Target, a STAS domain-containing protein from Thermomonosporaceae: MGSVTPLILEPLAGRPGLKVAGEINVSNRTAWTGTLEQLARSEPEIHLEMSGLRMVDAGGAAAVAVTAQRLTPRGRVVLHDPPPALCRILDLLWPEAAGIEVTGR

Starting binder, an antibody Fv: VH: EVQLVESGGGLVQPGGSLRLSCATSGFTFSDASFSWVRQPPGKALEWLGFIYRKVFFYTTEYSASVKGRFSISRDNSQSILYLQMNTLRAEDSATYYCARRFNPEKEKEYWGQGTSVTVSS VL: DIVMTQSPSSLAVSAGEKVTMSCKSSQSVFLGGMPINLLAWYQQKPGQSPKLLIYWASNRASGVPDRFTGSGSGTDFTLTINGVQAEDLAVYYCKQDYKGQTFGGGTKLELK

Computed backbone of the complex, before any changes:
């Protein structure tokens, strides 16, 4: 029995980035990727507050990695309290990628 | 040239402790994640645990078989990985390897040569 | 834990023959969102450390000869050696990296 958990993206107050909650999966990949791309066009440092993110697949993790690569060397993506699954996927698939910072541990 | 070299193996009594070292060179140590793997004589490889790189706060994971008895740490200033083994048992006798996590961009995985541990009275 | 079961435990072949060996996982190791199976194959010769042959089920690692082919998806995986050579005598291990890491029990390849 499956359930649908929406992806919730809200702008952060006081800095460029998003509060991210729910699930990142194939049904919302385009919205997720597009939002990150839009931020990366205008912001050198992107903050993602992820304490409410319950699930992320490899495609969702790829969007983070690609965004970070685009921002280097002058910028980065900062992950606040990311789910362990995201960290594992990033380490498995992009073990030496630049431009990702993790905080909140 | 990337190198990993284990040391610190030897003979130890049951219930004892031993710390293994993995000296590394040829890459930026703080940007790498590592595993410890063992192989008892004539038997299969067994993963023991993992330590993440700097960006993930060097957190660790352990197999159920060693959790609570073994701990993985790293000295990022000296580029040395450690395996602390406590409450050793006869079944911990094995060759112990360190390995740097696979990098799909380079299509390579680096292992040390191994160091032998024998737990015996 | 994900259990990895390899078969056969050993086999003997003549030089030049085609060899297949099996690795089955107790759970899928397919990483959703990308078509990646977190399954690797290793070769270990006597007295040596393991050497990565195949990553993500079907990709040859750097320097691995074309005679080595990995295949499969989900829970069922195969390593094929097309035209076995003397230097291929080893024990072959599969490993999953989906949830922790687990090696299979190995398949020993011998020459007749």
């Amino acid at each position: 029995m499956g359930s649908v958990t929406p992806l919730i993206l809200e702008p952060l107050a006081g800095r460029p980035g998003l509060k991210v909650a729910g699930e990142i999966n194939v049904s919302n990949r385009t919205a997720w990727t597009g939002t990150l791309e839009q931020l990366a066009r205008s912001e050198p440092e992107i903050h993602l507050e992820m304490s409410g993110l319950r699930m992320v697949d490899a495609g969702g993790a790829a969007a983070v990695a690609v965004t970070a690569q685009r921002l280097t060397p002058r910028g980065r993506v900062v992950l606040h309290d990311p789910p362990p699954a995201l960290c594992r996927i990033l380490d498995l698939l992009w073990p030496e990628a630049a431009g990702i910072e993790v905080t909140g541990r | 040239e990337v190198q990993l070299v284990e040391s610190g193996g030897g003979l130890v009594q049951p219930g004892g402790s031993l710390r293994l070292s993995c000296a590394t060179s040829g890459f930026t140590f703080s940007d790498a994640s590592f595993s410890w793997v063992r192989q008892p004589p004539g038997k299969a490889l067994e993963w023991l645990g993992f330590i993440y790189r700097k960006v993930f706060f060097y957190t660790t994971e352990y197999s159920a078989s060693v959790k609570g008895r073994f701990s993985i740490s790293r000295d990022n200033s000296q580029s040395i990985l450690y395996l602390q083994m406590n409450t050793l048992r006869a079944e911990d006798s094995a060759t112990y390897y360190c390995a740097r996590r696979f990098n799909p961009e380079k299509e390579k995985e680096y292992w040390g040569q191994g160091t032998s541990v024998t737990v015996s009275s | 834990d994900i259990v990895m079961t390899q078969s056969p435990s050993s086999l003997a072949v003549s030089a030049g023959e085609k060899v297949t060996m099996s690795c089955k996982s107790s759970q899928s190791v397919f990483l959703g969102g990308m078509p990646i199976n977190l399954l690797a194959w290793y070769q270990q010769k006597p007295g040596q450390s393991p050497k990565l042959l195949i990553y993500w089920a079907s990709n040859r690692a750097s320097g691995v000869p074309d005679r080595f082919t990995g295949s499969g998806s989900g829970t069922d995986f195969t390593l094929t050696i097309n035209g076995v050579q003397a230097e291929d005598l080893a024990v072959y291990y599969c490993k999953q990296d989906y949830k922790g890491q687990t090696f299979g029990g190995g398949t020993k390849l011998e020459l007749k």

The site comprises the target's Cys87–Leu93 helix, the following loop, a strand around Val102 and a patch around Ala58. Binder residues are marked HC (heavy chain) or LC (light chain) and numbered sequentially along each chain; unmarked residues are the target's. All structures are modelled, and the binding effects are computed from them rather than measured. Each variant is made from, and compared with, the best design so far: the incumbent.

## Variant 1

Rate LC Gly33Thr, where the glycine grazes Arg29, Asp57, Ala58 and Gly59: helps, hurts, or neutral?

Prediction: Hurts. No reliable binding geometry emerges. There may be too little room for a branched side chain.

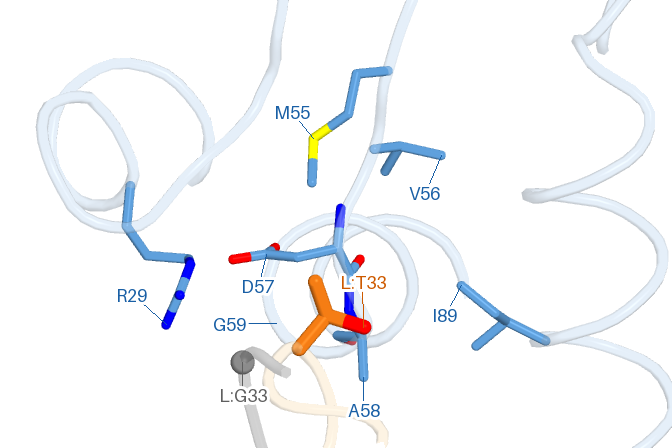
LC Gly33Thr overlaid on the incumbent's pose near Arg29 and Asp57–Gly59, with the old side chain gray, the new orange and target residues blue. Here and below, any dashes link polar atoms that lie close in one sampled model; the text follows the consensus of the predictions, so the two can differ.

## Variant 2

Would LC Gly33His, at the same glycine beside Asp57–Gly59, disrupt binding?

Prediction: Yes, binding is disrupted. The placement is again uncertain, and a ring may crowd this patch too.

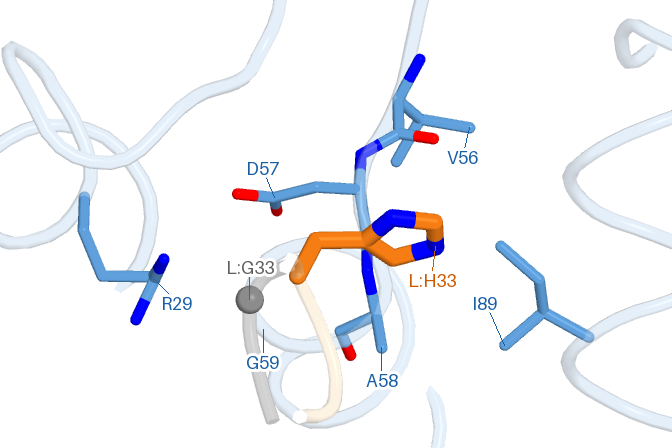
LC Gly33His overlaid on the incumbent's pose near Arg29 and Asp57–Gly59.

## Variant 3

HC Arg53Gln replaces an arginine that forms a salt bridge with Asp91, rests against Pro95 and hydrogen-bonds to that proline's backbone. Is binding preserved?

Prediction: No, it's reduced. Glutamine's contacts are unresolved, but a shorter, neutral side chain probably cannot serve both partners.

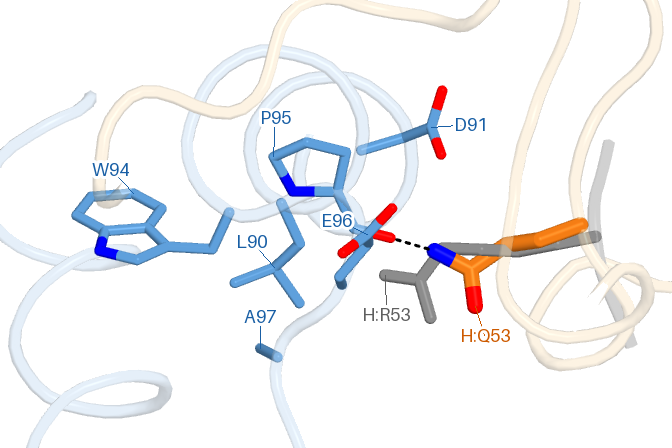
HC Arg53Gln near Asp91 and Pro95.

## Variant 4

HC Arg101His changes an arginine that pairs with Asp91 and touches Leu92, close to the similarly charged Arg88. Is the variant better, worse, or the same as the incumbent?

Prediction: Worse. The modelled complex is unreliable, but the salt bridge plausibly outweighs any repulsion from Arg88.

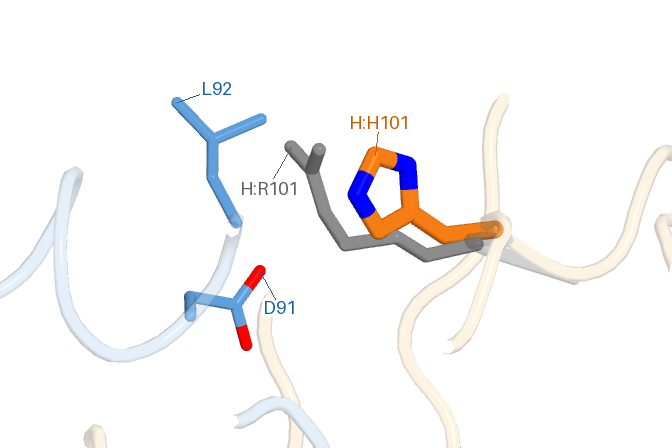
HC Arg101His overlaid on the incumbent's pose beside Asp91 and Leu92.

## Variant 5

Rate LC Met34Trp + LC Trp56Ile, where the methionine touches Ala58 and Trp94 and the original tryptophan lies against Leu93: helps, hurts, or neutral?

Prediction: Hurts. Neither replacement can be placed with confidence. Both are hydrophobic, so shape may matter, though their effects cannot be separated.

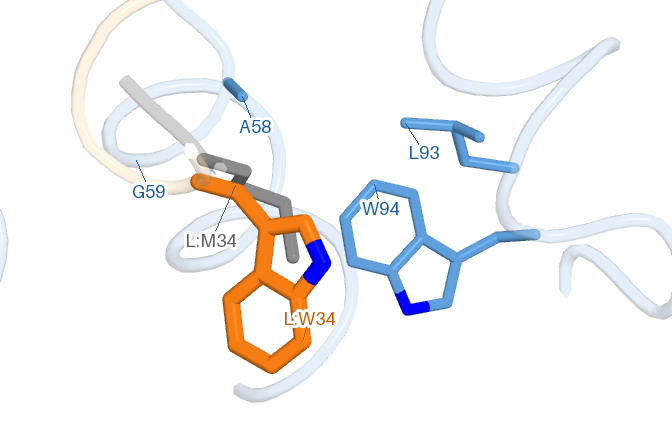
LC Met34Trp near Ala58, Leu93 and Trp94.

## Variant 6

Would HC Thr59Asp, at a threonine that just brushes Arg105, disrupt binding?

Prediction: Yes, binding suffers. Aspartate could in principle pair with Arg105, but there is no dependable structure to show this or explain the loss.

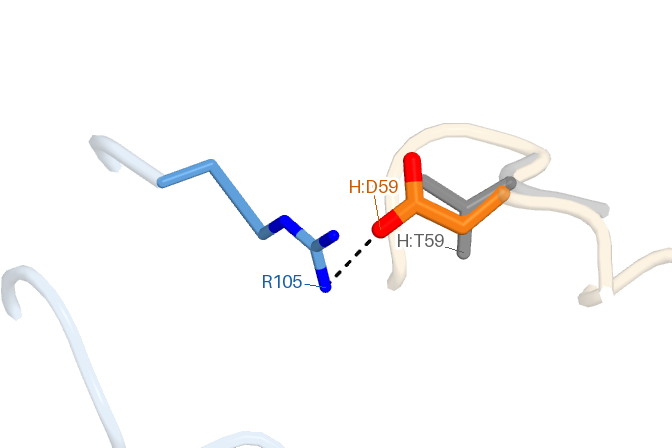
HC Thr59Asp beside Arg105.

## Variant 7

LC Gly33Tyr puts a large ring where glycine skims Arg29 and Asp57–Gly59. Is binding preserved?

Prediction: No, it's reduced. The geometry is unsettled. Threonine, histidine and tyrosine all lose ground here, suggesting a need for glycine's small size or backbone freedom.

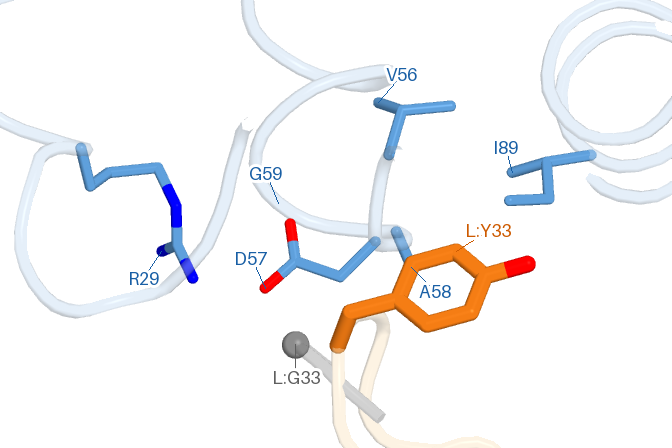
LC Gly33Tyr overlaid on the incumbent's pose near Arg29 and Asp57–Gly59.

## Variant 8

HC Pro104Ile + LC Ile36Met changes residues that touch Pro95 and Leu93, respectively. Is binding better, worse, or the same?

Prediction: Worse. No trustworthy complex results. Both replacements are more flexible and might loosen the fit, but either could be responsible.

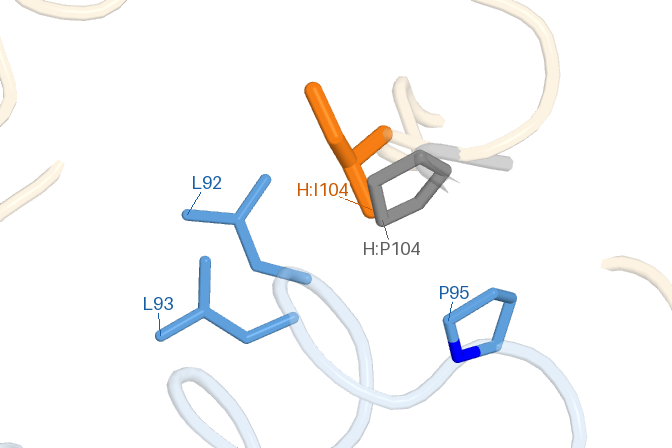
HC Pro104Ile near Leu92, Leu93 and Pro95.

## Variant 9

Rate HC Phe56Asp, where the ring lies across Cys87, Asp91 and Val102: helps, hurts, or neutral?

Prediction: Hurts. The new contacts are uncertain. Likely costs are lost nonpolar packing and a negative charge near Asp91.

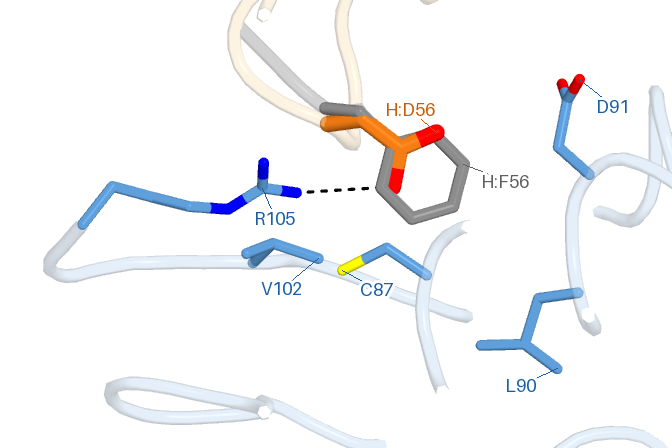
HC Phe56Asp near Cys87, Leu90, Asp91 and Val102.

## Variant 10

LC Gly32Glu changes a glycine whose backbone hydrogen-bonds to that of Ala58. Would it disrupt binding?

Prediction: No, it enhances binding, and this variant becomes the incumbent. Glutamate keeps the backbone bond without gaining a partner, while HC Glu61 loses its salt bridge to Arg88. These contacts do not explain the gain.

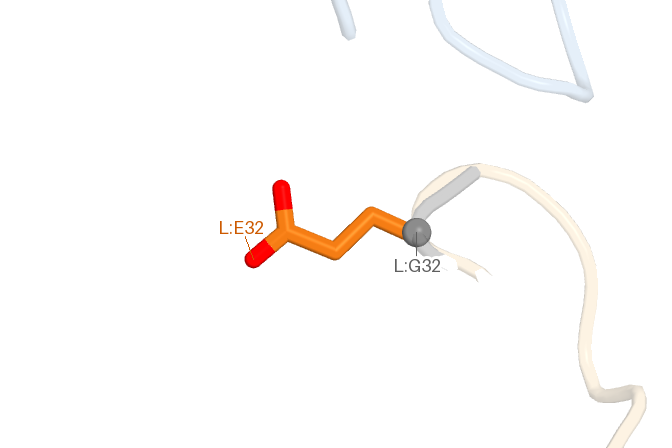
LC Gly32Glu, with no target residue near enough to draw.

## Variant 11

HC Tyr52Gln + LC Ile36Phe replaces a tyrosine resting against Asp91 and an isoleucine against Leu93. Is binding preserved?

Prediction: No, it's greatly reduced. Glutamine hydrogen-bonds to Asp91, and phenylalanine still touches Leu93. However, Asp91 loses its hydrogen bond with HC Ser33 and its salt bridge with HC Arg53, and HC Arg101 leaves Leu92. Disturbing this network probably outweighs the contacts gained elsewhere, though neither change is tested alone.

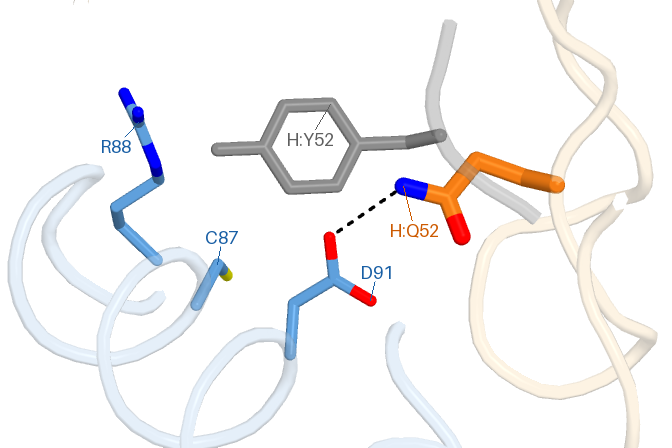
HC Tyr52Gln near Cys87, Arg88 and Asp91.

## Variant 12

HC Phe57His changes a ring that touches Val102, Thr103 and Arg105. Is the variant better, worse, or the same as the incumbent?

Prediction: Much better, and the change is carried forward. Histidine stays against Val102 and hydrogen-bonds to its backbone, while HC Val55 regains contact with Ile100. A polar ring probably suits this strand because it can both pack and satisfy an exposed backbone group.

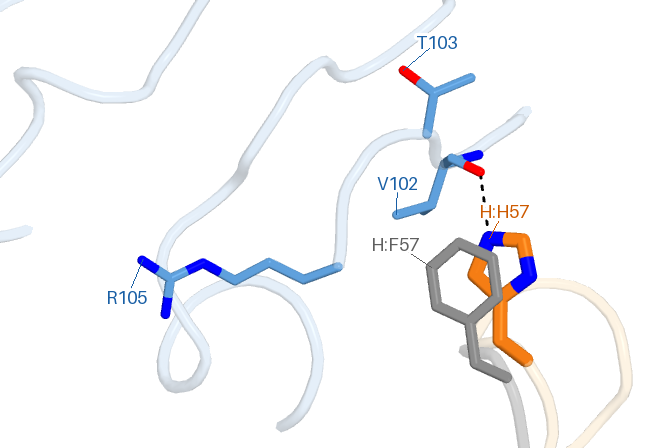
HC Phe57His beside Val102, Thr103 and Arg105.

## Variant 13

In HC Phe29Met + LC Asp97Pro, the phenylalanine has no lasting target contact, while the aspartate holds Arg88 by a salt bridge and a backbone hydrogen bond. Rate the pair: helps, hurts, or neutral?

Prediction: Helps, and both changes are kept. Proline settles against Leu92. Arg88 also loses its bonds to the backbones of LC Tyr98 and LC Gly100, but pairs again with HC Glu61. HC Arg101 and HC Asn103 gain packing with Pro95 and Glu96, respectively. Covering Leu92 while Arg88 switches partners may be favorable, but neither change can take sole credit.

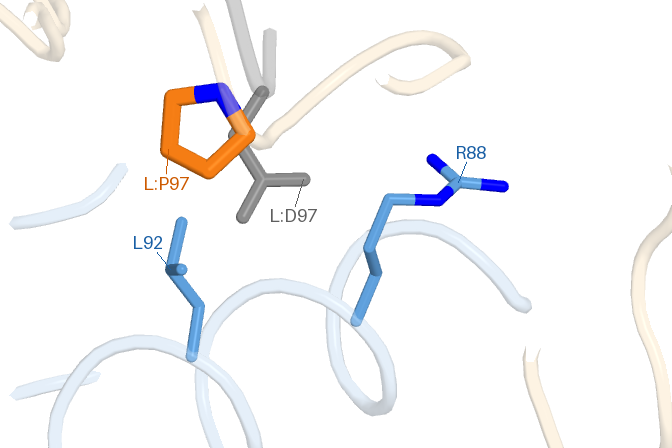
LC Asp97Pro beside Arg88 and Leu92.

## Variant 14

HC His57Gly + LC Tyr98Ala replaces the histidine bonded to Val102 and a tyrosine now lying across Arg88, Ile89 and Leu92. Would it disrupt binding?

Prediction: Yes, binding is disrupted. Neither small residue keeps hold of the target, although LC Met34 picks up Trp94. The loss of either ring, or both, is the likely cause.

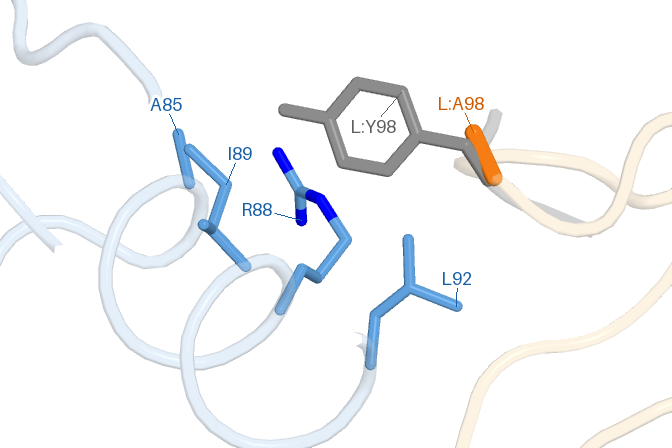
LC Tyr98Ala near Arg88, Ile89 and Leu92.

## Variant 15

HC Ser33Gly changes a serine that hydrogen-bonds to Asp91. Is binding preserved?

Prediction: No, it's reduced. Glycine makes no consistent contact, and LC Tyr98 slips off Arg88. The serine's hydroxyl probably helps satisfy the carboxylate of Asp91.

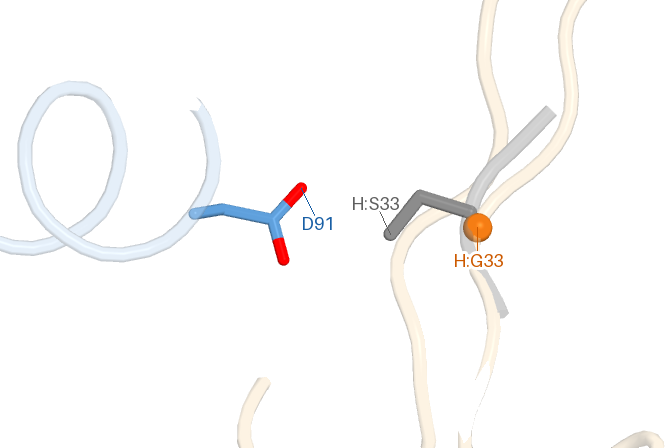
HC Ser33Gly beside Asp91.

## Variant 16

HC Asn103Val replaces an asparagine that touches Pro95 and Glu96 and hydrogen-bonds to the latter. Is binding better, worse, or the same?

Prediction: About the same, so the incumbent stays. Valine touches both residues without the hydrogen bond, and LC Met34 gains contact with Trp94. That bond may add little, perhaps because HC Arg100 already pairs with Glu96.

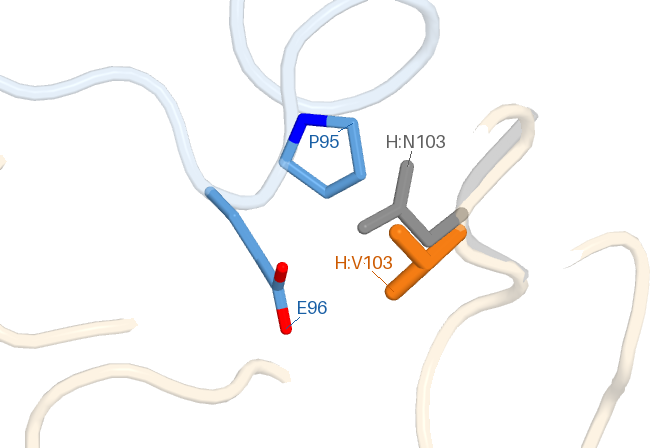
HC Asn103Val beside Pro95 and Glu96.

## Variant 17

Rate HC Tyr52Arg + LC Tyr98Phe, where the first tyrosine meets Asp91 and the second covers Arg88, Ile89 and Leu92: helps, hurts, or neutral?

Prediction: Hurts badly. Arginine forms a salt bridge with Asp91, and phenylalanine retains its predecessor's contacts. Yet HC Glu61 loses Arg88, and HC Arg101 loses packing against Asp91 and Pro95. Another arginine may overcrowd the partners of Asp91. Both variants that replace HC Tyr52 fare far worse, hinting that its ring organizes this region, but each includes a second change.

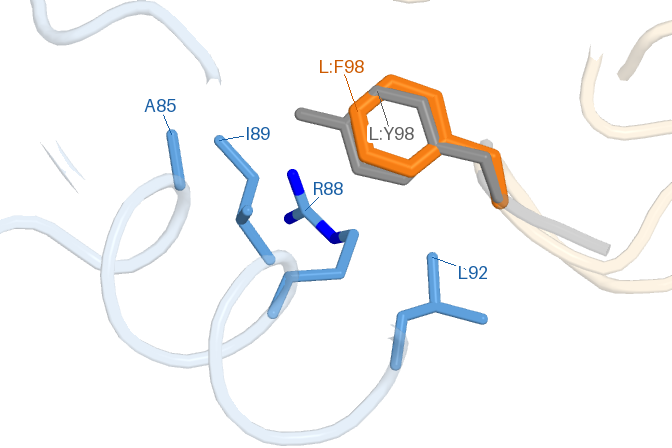
LC Tyr98Phe near Arg88, Ile89 and Leu92.

## The best design and its lessons

The best design carries HC Phe29Met + HC Phe57His + LC Gly32Glu + LC Asp97Pro. Its interface is modelled with confidence, and it is predicted to bind far better than the start.

Final sequence: VH: EVQLVESGGGLVQPGGSLRLSCATSGFTMSDASFSWVRQPPGKALEWLGFIYRKVFHYTTEYSASVKGRFSISRDNSQSILYLQMNTLRAEDSATYYCARRFNPEKEKEYWGQGTSVTVSS VL: DIVMTQSPSSLAVSAGEKVTMSCKSSQSVFLEGMPINLLAWYQQKPGQSPKLLIYWASNRASGVPDRFTGSGSGTDFTLTINGVQAEDLAVYYCKQPYKGQTFGGGTKLELK

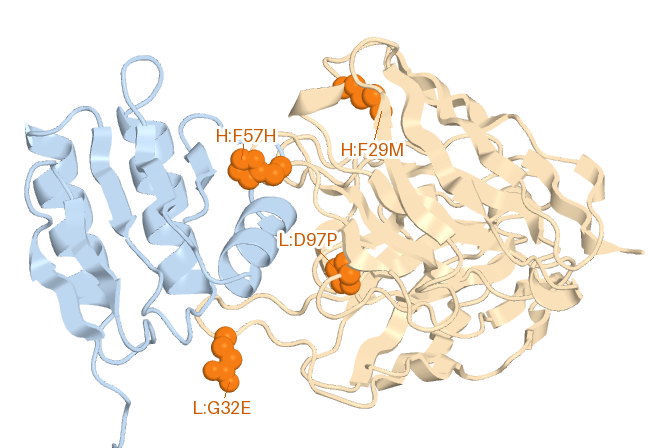
The final complex, with the target pale blue, the binder pale orange and side chains that differ from the start as orange spheres.

The predictions favor an intact network around Asp91: arginines at HC 53 and HC 101, a hydroxyl at HC 33, and aromatic rings at HC 56 and probably HC 52. At the Val102 strand, they favor histidine at HC 57, which combines packing with a bond to the target's backbone.

The favored design covers Leu92 and Leu93 with nonpolar surfaces, including LC Met34, LC Ile36, LC Trp56, LC Pro97 and LC Tyr98, and pairs Arg88 with HC Glu61. Near Ala58, it has glutamate at LC 32 and glycine at LC 33. HC 103 accepts either asparagine or valine.

The predictions argue against bulk at LC 33, aspartate at HC 56 or HC 59, stripping the rings from HC 57 and LC 98 together, and adding a bond to Asp91 at the expense of its existing partners.